# Reading an Antibody Interface on MalT

Target, a MalT segment: MDEVLDNVDARTRNFLLKSSLLRSMNDALIVRVTGEENGQMQLEEIERRGLFLQRMDDSGEWFRYHPLFGSFLRQRCQWELAVELPEIHRAAAESWMAQGFPSEAIHHALAAGDAKMLRDILLNHASGHV
Starting antibody, VH then VL: VH: QVQLKQSDAELVKPGASVKISCKASGYTYTPNVIHWVKQKPEQGLDWIGYIIQVIGYTKYNEKFKDKVTLTADKSSSTASMHLNSLTSEDSAVYFCKRYKKRREYWGQGTTLTVSS VL: DILMTQSHKFMSTSVGDRVSITCKASQDVHSYLAWYQQKPGRSPKVLIYSASTRQTGVPDRFTGSGSGTDFTLTISNVQSEDLTDYFCQQYGSSPSTFGVGTKLELK

Backbone model:
């Protein structure tokens, strides 16, 4: 697994590490979390290159890493990107909440240690307004 | 089939502002990232930036950050590009585009003419 | 920003010929390169992704090759509908950038 990360360009490496924080991912999540101009295209490229990214269904819109590789990437992300982690989690929480997945957003808000964001998510979830 | 319909061509005076819209049609609501591209004759294409419609989060090419503001309205599936302080250098065709499942979808383009 | 250079603004060809359009990046973009076709008054259409992958529905007479900084779009057996504009785009580094284009014309 270290060999896989050592054989990819720096942009791909950064993408793998940041995206690994997402349990599952689509275009909007990836663009917000990684800063890629085209998240869907990069997800499709990672899948095609055999970098252990799997489609979750036939829609082709949702992806996740193979569990073993995902766990490896997350450990490396926490090690290499420790300073950036709170901001990455806040970006993920924002995107998850906007897409109507408050449970995923709560997970990331907690991981970011952002009490204000967590309160905002809980208030919006409880209000019944869209 | 997803289609992106852009607002009509604009003829405007220098110093004015303009809004170019891009509306998804023929498809129900989806979270989209909408990109904007400027095309001038003989100068080619410039990537302007994107907006993540569901969030309203934007990223700009540094070249355009003081010229352009991108907005989105989730309820109407409409993204808009606002250009300020227009000059003749802003005269161009502007495209919106999105990417889905290995396919790019482009709006028809909006011609902006800034008359001197 | 990465500068994308297409060395020929115009190229003359005949129906049935083989033509190659080149694109050079000022920095290594690996295989993050696309080729577009654009007809007058129309929106751009992607032909090739990832330097060499044809978009679905694109005829096999269109072939992309190269990596790093030097890229080529080859059109074999040129058809009359192919006599239009072609440009490359790198998307390996933000901002993505485009070549100014090459126009194929009838000889």
């Amino acid at each position: 697994m270290d060999e896989v990360l050592d054989n990819v360009d720096a942009r791909t490496r950064n993408f793998l590490l940041k995206s690994s924080l997402l349990r599952s991912m689509n275009d909007a999540l990836i663009v917000r979390v990684t800063g890629e101009e085209n998240g869907q295209m990069q997800l499709e490229e990672i899948e095609r290159r055999g970098l252990f990214l799997q489609r979750m269904d036939d829609s082709g819109e949702w992806f996740r890493y193979h569990p073993l590789f995902g766990s490896f990437l997350r450990q490396r992300c926490q090690w290499e990107l420790a300073v950036e982690l709170p901001e990455i989690h806040r970006a993920a929480a924002e995107s998850w909440m906007a897409q109507g997945f408050p449970s995923e957003a709560i997970h990331h808000a907690l991981a970011a240690g952002d009490a204000k964001m967590l309160r905002d998510i809980l208030l919006n979830h409880a209000s019944g307004h869209v | 089939q997803v289609q992106l319909k852009q607002s009509d061509a604009e003829l405007v005076k220098p110093g004015a502002s303009v809004k170019i819209s891009c509306k998804a049609s023929g498809y129900t609501y989806t979270p989209n990232v909408i990109h904007w591209v400027k095309q001038k004759p003989e100068q080619g294409l410039d990537w302007i930036g994107y907006i993540i419609q569901v969030i309203g989060y934007t990223k700009y090419n540094e070249k355009f950050k003081d010229k352009v503001t991108l907005t989105a309205d989730k309820s109407s599936s409409t993204a808009s590009m606002h250009l300020n302080s227009l000059t003749s250098e802003d005269s161009a065709v502007y495209f919106c585009k999105r990417y889905k499942k290995r396919r790019e979808y482009w709006g028809q383009g909006t011609t902006l003419t800034v008359s001197s | 920003d990465i500068l994308m250079t297409q060395s020929h603004k115009f190229m003359s060809t005949s129906v049935g010929d083989r033509v190659s359009i080149t694109c050079k990046a000022s920095q290594d973009v690996h295989s993050y390169l696309a080729w577009y076709q654009q007809k007058p008054g129309r929106s751009p259409k992607v032909l090739i992704y990832s330097a060499s992958t044809r978009q679905t529905g694109v005829p096999d007479r269109f072939t992309g090759s190269g990596s790093g900084t030097d890229f080529t779009l080859t059109i074999s057996n040129v058809q009359s509908e192919d006599l239009t504009d072609y440009f490359c785009q790198q998307y390996g580094s933000s901002p993505s950038t485009f070549g100014v284009g090459t126009k194929l014309e009838l000889k």

## The site

The target was the transcriptional regulator MalT from Enterobacteriaceae, or perhaps one domain of it; MalT is best known for switching on maltose-use genes. No antibody described here was ever made or assayed: the structures are computed, and every binding effect is a prediction. Residues are numbered sequentially along each chain, and those given without VH or VL belong to the target.

The site combined helices, two strand residues (Arg55 and Trp62) and loops. It had small or oily spots at Ala28, Val31, Met41 and Ala98, many acids, including Glu37, Glu44, Glu45 and Glu61, and several arginines, including Arg11, Arg32 and Arg55. In the starting design, VH CDR1 and CDR2 covered the helices around Val31 and Ala98, VH CDR3 reached toward Glu44 and Glu61, and VL sat near Arg11, Met41 and Glu37.

Each mutant was built on the template, the best design so far.

## CDR-H2 and the light-chain edge

The first mutant combined VH Tyr57Ile + VL Thr53Tyr + VL Tyr91Met. VH Tyr57 lay against Arg32, VL Thr53 had no steady contact, and VL Tyr91 touched Met41 while its backbone hydrogen-bonded to Arg11. Binding by the triple variant was predicted to trail that of the template, which stayed unchanged. VH Ile57 still reached Arg32, VL Tyr53 gained Arg48, and VL Met91 kept both old contacts. One possible reason is that isoleucine gave Arg32 no aromatic face to rest on.

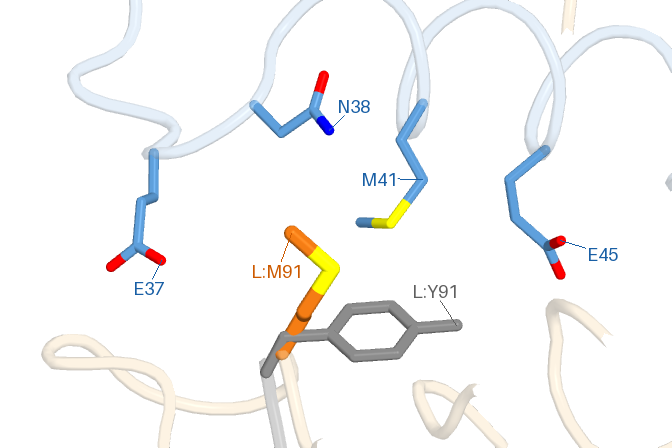
Close-up of VL Tyr91Met, with the old side chain gray, the new one orange, and target residues Glu37, Asn38, Met41 and Glu45 blue. Dashes in these pictures mark polar contacts in a single prediction; the description keeps to bonds found in a majority of the models.

The next mutant carried VH Asn32His + VH Ile55Leu + VH Tyr57Phe. VH Asn32 had no steady contact, VH Ile55 touched Arg32, Glu94 and Ser95, and VH Tyr57 again covered Arg32. The way I see it, this trio was a gain for predicted binding, and it became the template. VH Leu55 kept its neighbors and added Ala98, VH Phe57 stayed on Arg32, and VH His32 still had no steady partner. The broader oily contact of leucine may have helped, though the three replacements were not separated.

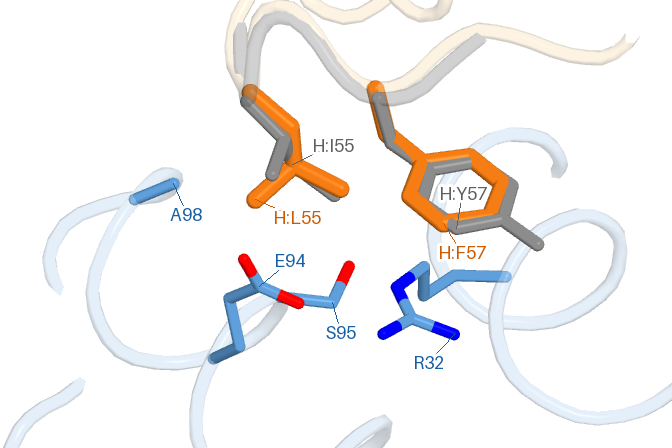
Close-up of VH Ile55Leu and VH Tyr57Phe beside target residues Arg32, Glu94, Ser95 and Ala98.

## CDR-H1 and the tip of CDR-H3

VH Pro31Asn + VH Lys100Gly + VH Lys101Arg came next. VH Pro31 touched Gln99, VH Lys100 formed a salt bridge with Glu61, and the VH Lys101 side chain hydrogen-bonded to the backbone of Ser59. Per the model, this combination probably boosted affinity for the target, so all three replacements were carried forward. VH Asn31 kept Gln99, VH Gly100 made only slight contact with Gln40 and Glu44, and VH Arg101 met Gly60 while sitting near the like-charged Arg55. The contacts do not explain the gain: a salt bridge was lost, as was a hydrogen bond from VH Tyr99 to Glu44.

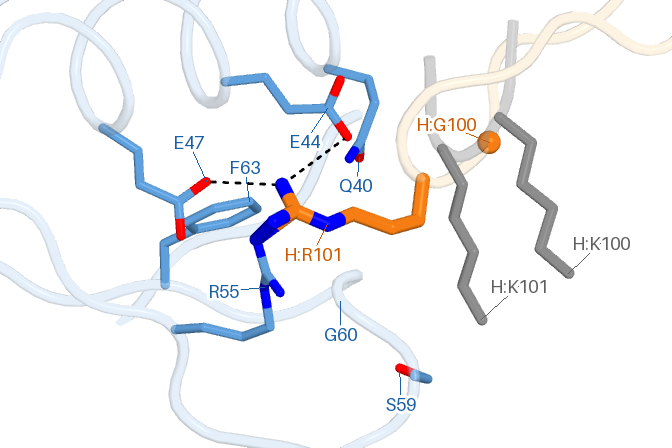
Close-up of VH Lys101Arg and VH Lys100Gly near target residues Gln40, Glu44, Glu47, Arg55, Ser59, Gly60 and Phe63.

## The center of CDR-H2

The following mutant paired VH Ile52Val + VH Arg102Gly. VH Ile52 spanned Ala28, Val31 and Arg32; VH Arg102 hydrogen-bonded to Glu44 through its backbone, with its side chain near Arg55. VH Ile52Val + VH Arg102Gly: a worse binder, by prediction, and the template stood. VH Val52 touched only Ala28, while VH Gly102 kept the backbone bond. The shorter valine probably left part of the helix surface uncovered.

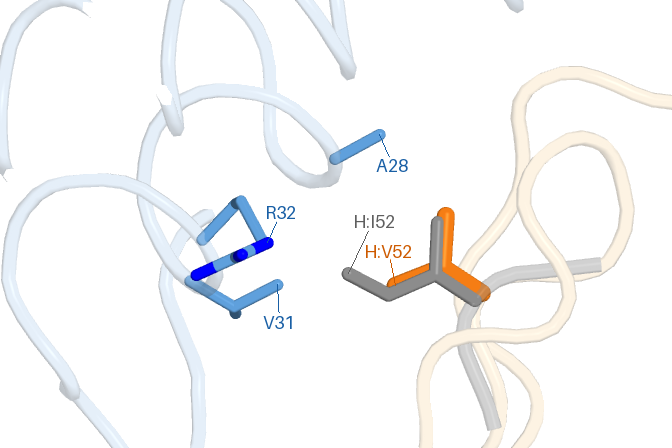
Close-up of VH Ile52Val beside target residues Ala28, Val31 and Arg32.

VH Tyr50Trp + VH Arg102Ile was then tried. VH Tyr50 rested on Val31 and Glu37, and VH Arg102 was as before. What this pair did to predicted binding, relative to the template, was reduce it, and neither replacement was kept. VH Trp50 held both contacts and added hydrogen bonds to the backbone of Glu36 and Glu37, but VH Ile102 had no steady contact. Losing the link to Glu44 may have outweighed the new bonds.

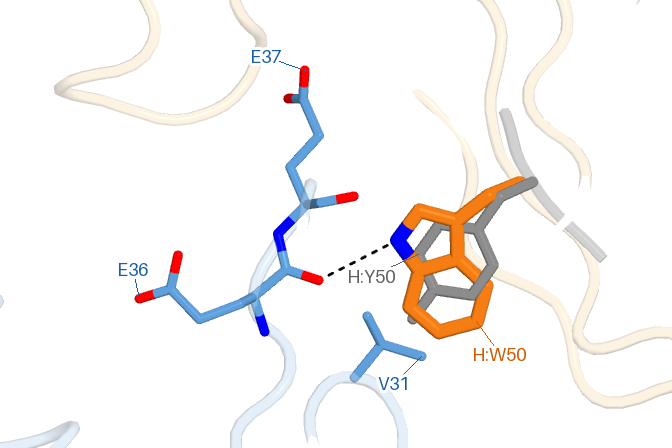
Close-up of VH Tyr50Trp with target residues Val31, Glu36 and Glu37.

Another mutant joined VH Tyr50Met + VH Leu55Phe + VH Arg101Lys. VH Tyr50 touched Val31 and Glu37, VH Leu55 covered Arg32, Glu94, Ser95 and Ala98, and VH Arg101 met Gly60. Binding by this variant was predicted to trail that of the template, which was retained. VH Met50 kept Val31 but lost Glu37, VH Phe55 kept all four neighbors, and VH Lys101 moved to Ser59. The loss of the tyrosine ring at VH 50 is one plausible cost.

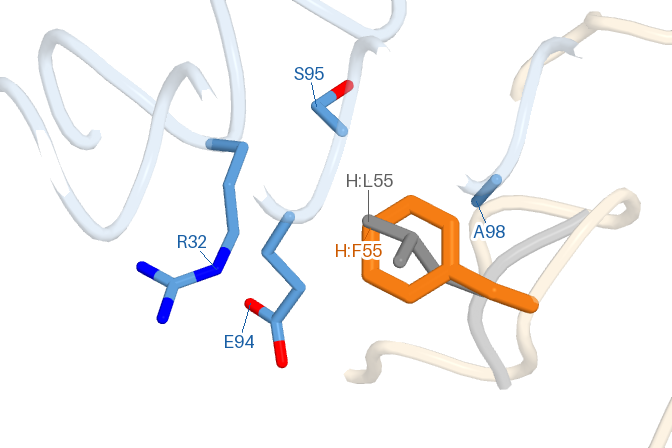
Close-up of VH Leu55Phe against target residues Arg32, Glu94, Ser95 and Ala98.

## VL Tyr32 and its surroundings

VH Val33Ile + VL Tyr32Phe followed. VH Val33 nestled against Asp27, Ala28 and Val31, while VL Tyr32 touched Arg11 and hydrogen-bonded to Thr12. The way I see it, this pair was a loss for predicted binding, and the template did not change. VH Ile33 lost Ala28; VL Phe32 kept Arg11 and gained Asp9, but not the bond to Thr12. Phenylalanine has no hydroxyl, which probably explains that missing bond.

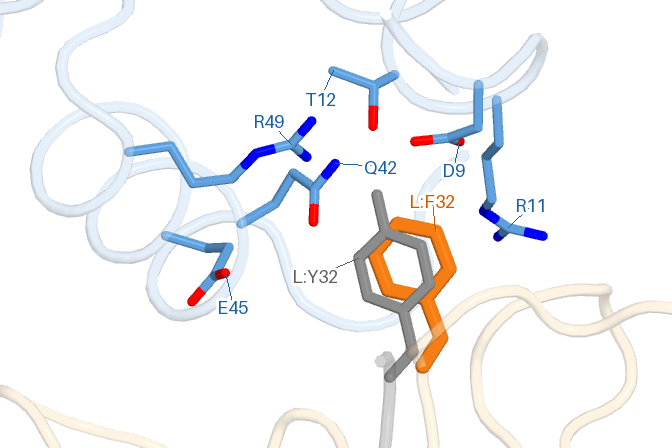
Close-up of VL Tyr32Phe, paired with VH Val33Ile, near target residues Asp9, Arg11, Thr12, Gln42, Glu45 and Arg49.

The same VL replacement returned in VH Tyr50Lys + VL Tyr32Phe + VL Pro95Lys. The roles of VH Tyr50 and VL Tyr32 were unchanged, and VL Pro95 only grazed Glu37. Per the model, this trio probably lowered affinity for the target by a large margin, and it was dropped. None of the three new side chains could be placed reliably, so there are no contacts from which to explain the drop.

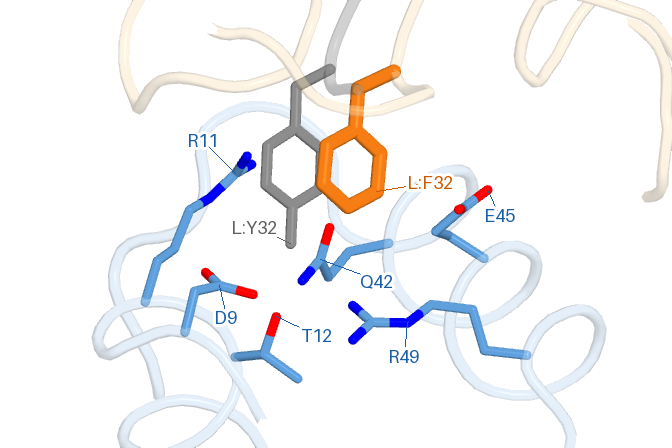
Close-up of VL Tyr32Phe, here with VH Tyr50Lys and VL Pro95Lys, near target residues Asp9, Arg11, Thr12, Gln42, Glu45 and Arg49.

## Aromatic and oily contacts

VH Ile52Phe + VH Tyr99Phe + VL Tyr91Trp placed an aromatic ring at all three positions. VH Ile52 covered Ala28, Val31 and Arg32, VH Tyr99 touched Asn38 and Gln40, and VL Tyr91 met Met41, with its backbone bonded to Arg11. VH Ile52Phe + VH Tyr99Phe + VL Tyr91Trp: about no change in predicted binding, so the template stayed. VH Phe52 exchanged Val31 for Ser95, VH Phe99 added Met41, and VL Trp91 added Gln42 and Glu45. The extra contacts brought no clear predicted benefit, perhaps because others were lost.

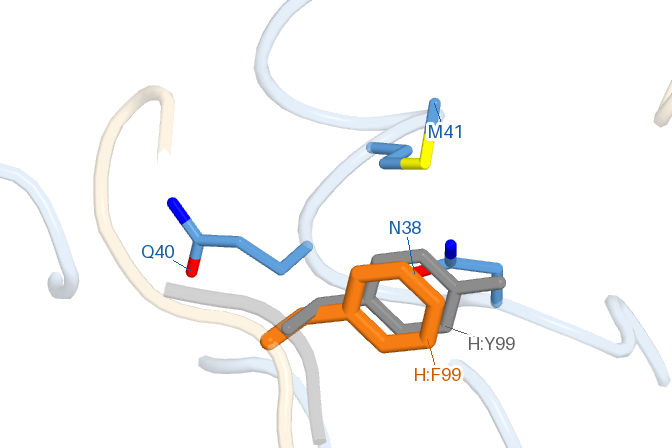
Close-up of VH Tyr99Phe beside target residues Asn38, Gln40 and Met41.

Then came VH Leu55Thr + VL Ser94Asn. VH Leu55 covered Arg32, Glu94, Ser95 and Ala98, and VL Ser94 hydrogen-bonded to Glu37. What this pair did to predicted binding was reduce it, leaving the template in place. VH Thr55 touched only Ala98, and VL Asn94 bonded to the backbone of Gly35 instead of to Glu37. Threonine is smaller and more polar than leucine, which likely accounts for the thinner contact.

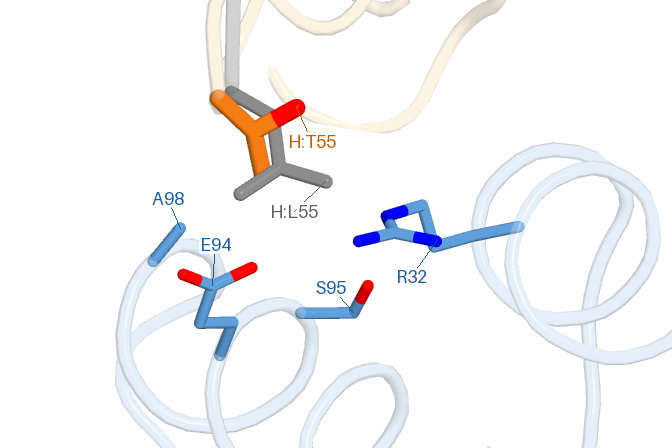
Close-up of VH Leu55Thr near target residues Arg32, Glu94, Ser95 and Ala98.

## VH Tyr99 and the acidic helix

VH Tyr99Lys + VL Ser94His put a positive charge near Glu44. VH Tyr99 had been touching Asn38 and Gln40, and VL Ser94 was bonded to Glu37. Binding by this variant was predicted to trail that of the template by a wide margin, and it went no further. VH Lys99 did form a salt bridge with Glu44 and touched Met41, but it lost Asn38; VL His94 kept its bond to Glu37. The new charge pair may not have repaid the loss of the aromatic ring.

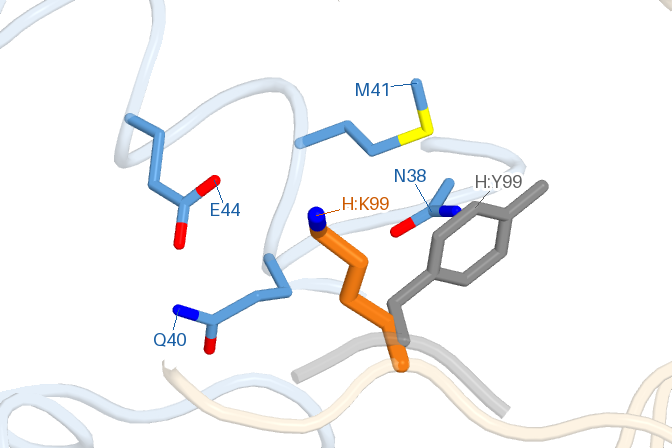
Close-up of VH Tyr99Lys with target residues Asn38, Gln40, Met41 and Glu44.

A related mutant held VH Tyr50Asp + VH Tyr99Arg + VH Arg102Leu. VH Tyr50 lay on Val31 and Glu37, VH Tyr99 on Asn38 and Gln40, and the VH Arg102 backbone was bonded to Glu44. The way I see it, the trio was a loss for predicted binding, and the template was kept. VH Asp50 made only slight contact with its old neighbors, VH Arg99 formed a salt bridge with Glu44 but lost Asn38, and VH Leu102 had no steady contact. Negative aspartate near Glu37 was probably unfavorable.

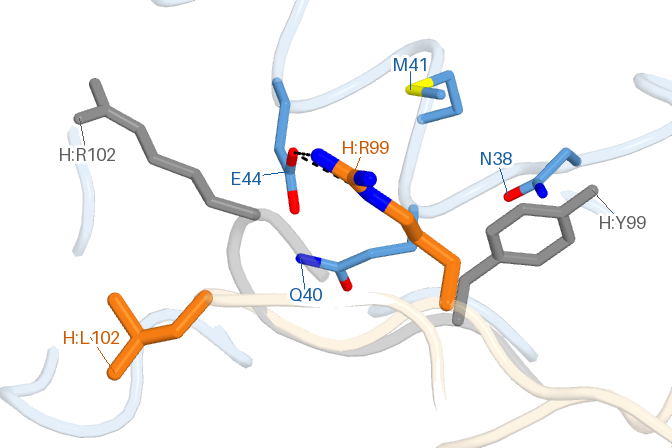
Close-up of VH Tyr99Arg and VH Arg102Leu near target residues Asn38, Gln40, Met41 and Glu44.

## CDR-H3 beside Arg55, and the light chain

VH Arg101Lys + VL His30Tyr was next. VH Arg101 met Gly60 near Arg55, and VL His30 touched Asp9. Per the model, this pair probably lowered affinity for the target, and the template remained. VH Lys101 hydrogen-bonded to the backbone of Asp58 and touched Ser59, VL Tyr30 kept Asp9, and VH Arg102 gained a salt bridge with Glu47. These contacts do not explain the loss.

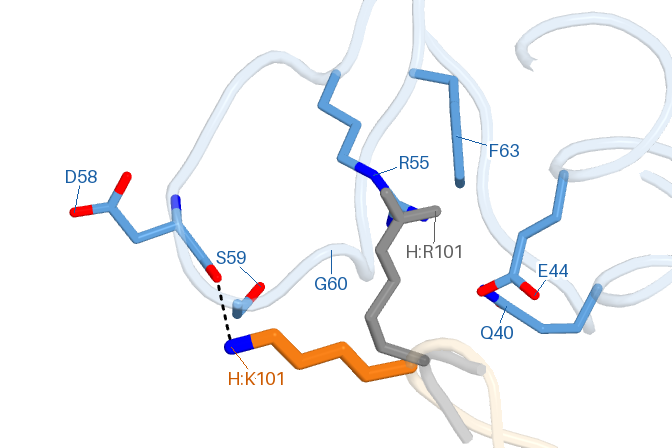
Close-up of VH Arg101Lys near target residues Gln40, Glu44, Arg55, Asp58, Ser59, Gly60 and Phe63.

VH Leu55Thr reappeared with VL Tyr32Ile + VL Tyr49Pro. VH Leu55 held its four neighbors, VL Tyr32 held Arg11 and Thr12, and VL Tyr49 touched Met41. VH Leu55Thr + VL Tyr32Ile + VL Tyr49Pro: a far worse binder, by prediction, and it was set aside. VH Thr55 again kept only Ala98, VL Ile32 just brushed Gln42, and VL Pro49 hardly met Met41. Smaller side chains in place of leucine and two tyrosines plausibly left the surface poorly covered.

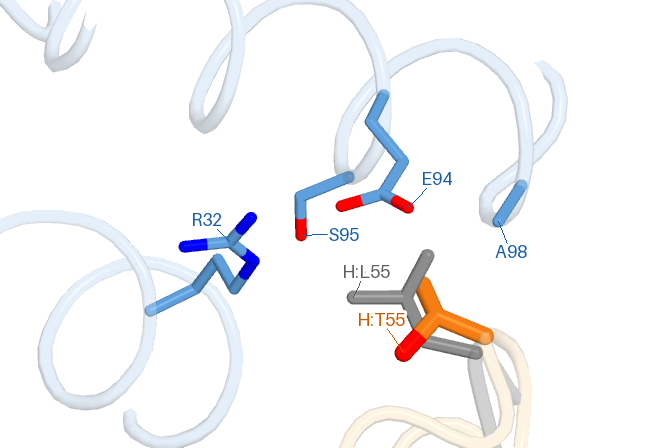
Close-up of VH Leu55Thr, here with VL Tyr32Ile and VL Tyr49Pro, near target residues Arg32, Glu94, Ser95 and Ala98.

VH Arg101Asn + VL Tyr91Gln altered both chains. VH Arg101 touched Gly60 close to Arg55; VL Tyr91 met Met41 and bonded to Arg11 through its backbone. What this pair did to predicted binding, relative to the template, was improve it, and both replacements were adopted. VH Asn101 hydrogen-bonded to Arg55 and touched Ser59 and Gly60, while VL Gln91 kept both old contacts. Swapping a positive side chain for a neutral, polar one beside Arg55 may have helped.

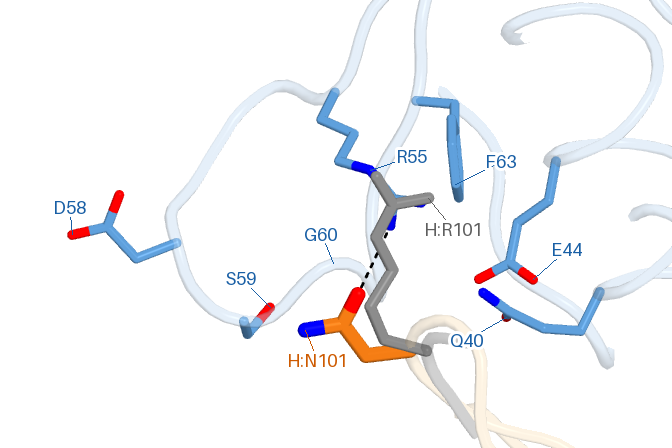
Close-up of VH Arg101Asn near target residues Gln40, Glu44, Arg55, Asp58, Ser59, Gly60 and Phe63.

## The whole interface

That last mutant was the overall best, predicted to bind far better than the starting design.

Final antibody, VH then VL: VH: QVQLKQSDAELVKPGASVKISCKASGYTYTNHVIHWVKQKPEQGLDWIGYIIQVLGFTKYNEKFKDKVTLTADKSSSTASMHLNSLTSEDSAVYFCKRYGNRREYWGQGTTLTVSS VL: DILMTQSHKFMSTSVGDRVSITCKASQDVHSYLAWYQQKPGRSPKVLIYSASTRQTGVPDRFTGSGSGTDFTLTISNVQSEDLTDYFCQQQGSSPSTFGVGTKLELK

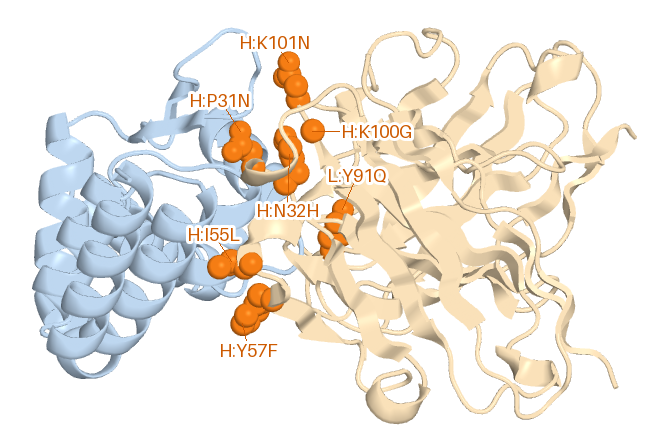
The whole final complex, with the target pale blue, the binder pale orange, and side chains that differ from the start shown as orange spheres.

## What this target wants from a binder

Every mutant combined replacements, so these lessons are what the predictions favor, not proven rules. The oily patch around Val31, Arg32 and Ala98 favored VH Tyr50, a large side chain at VH 52, leucine at VH 55 and an aromatic ring at VH 57. Valine at VH 52 and threonine at VH 55 appeared only in losing mutants, as did every replacement of VH Tyr50.

Near Glu44, an aromatic ring at VH 99 looked safer than lysine or arginine, even though both formed salt bridges. VH Arg102 was best left alone. Beside Arg55, neutral asparagine at VH 101 was in the best design, while lysine fared poorly in two mutants.

On the light chain, VL Tyr32 and VL Ser94 seemed worth keeping, and VL 91 tolerated glutamine. Avoid trimming the oily contacts, and do not count on a new salt bridge to make up for a lost ring.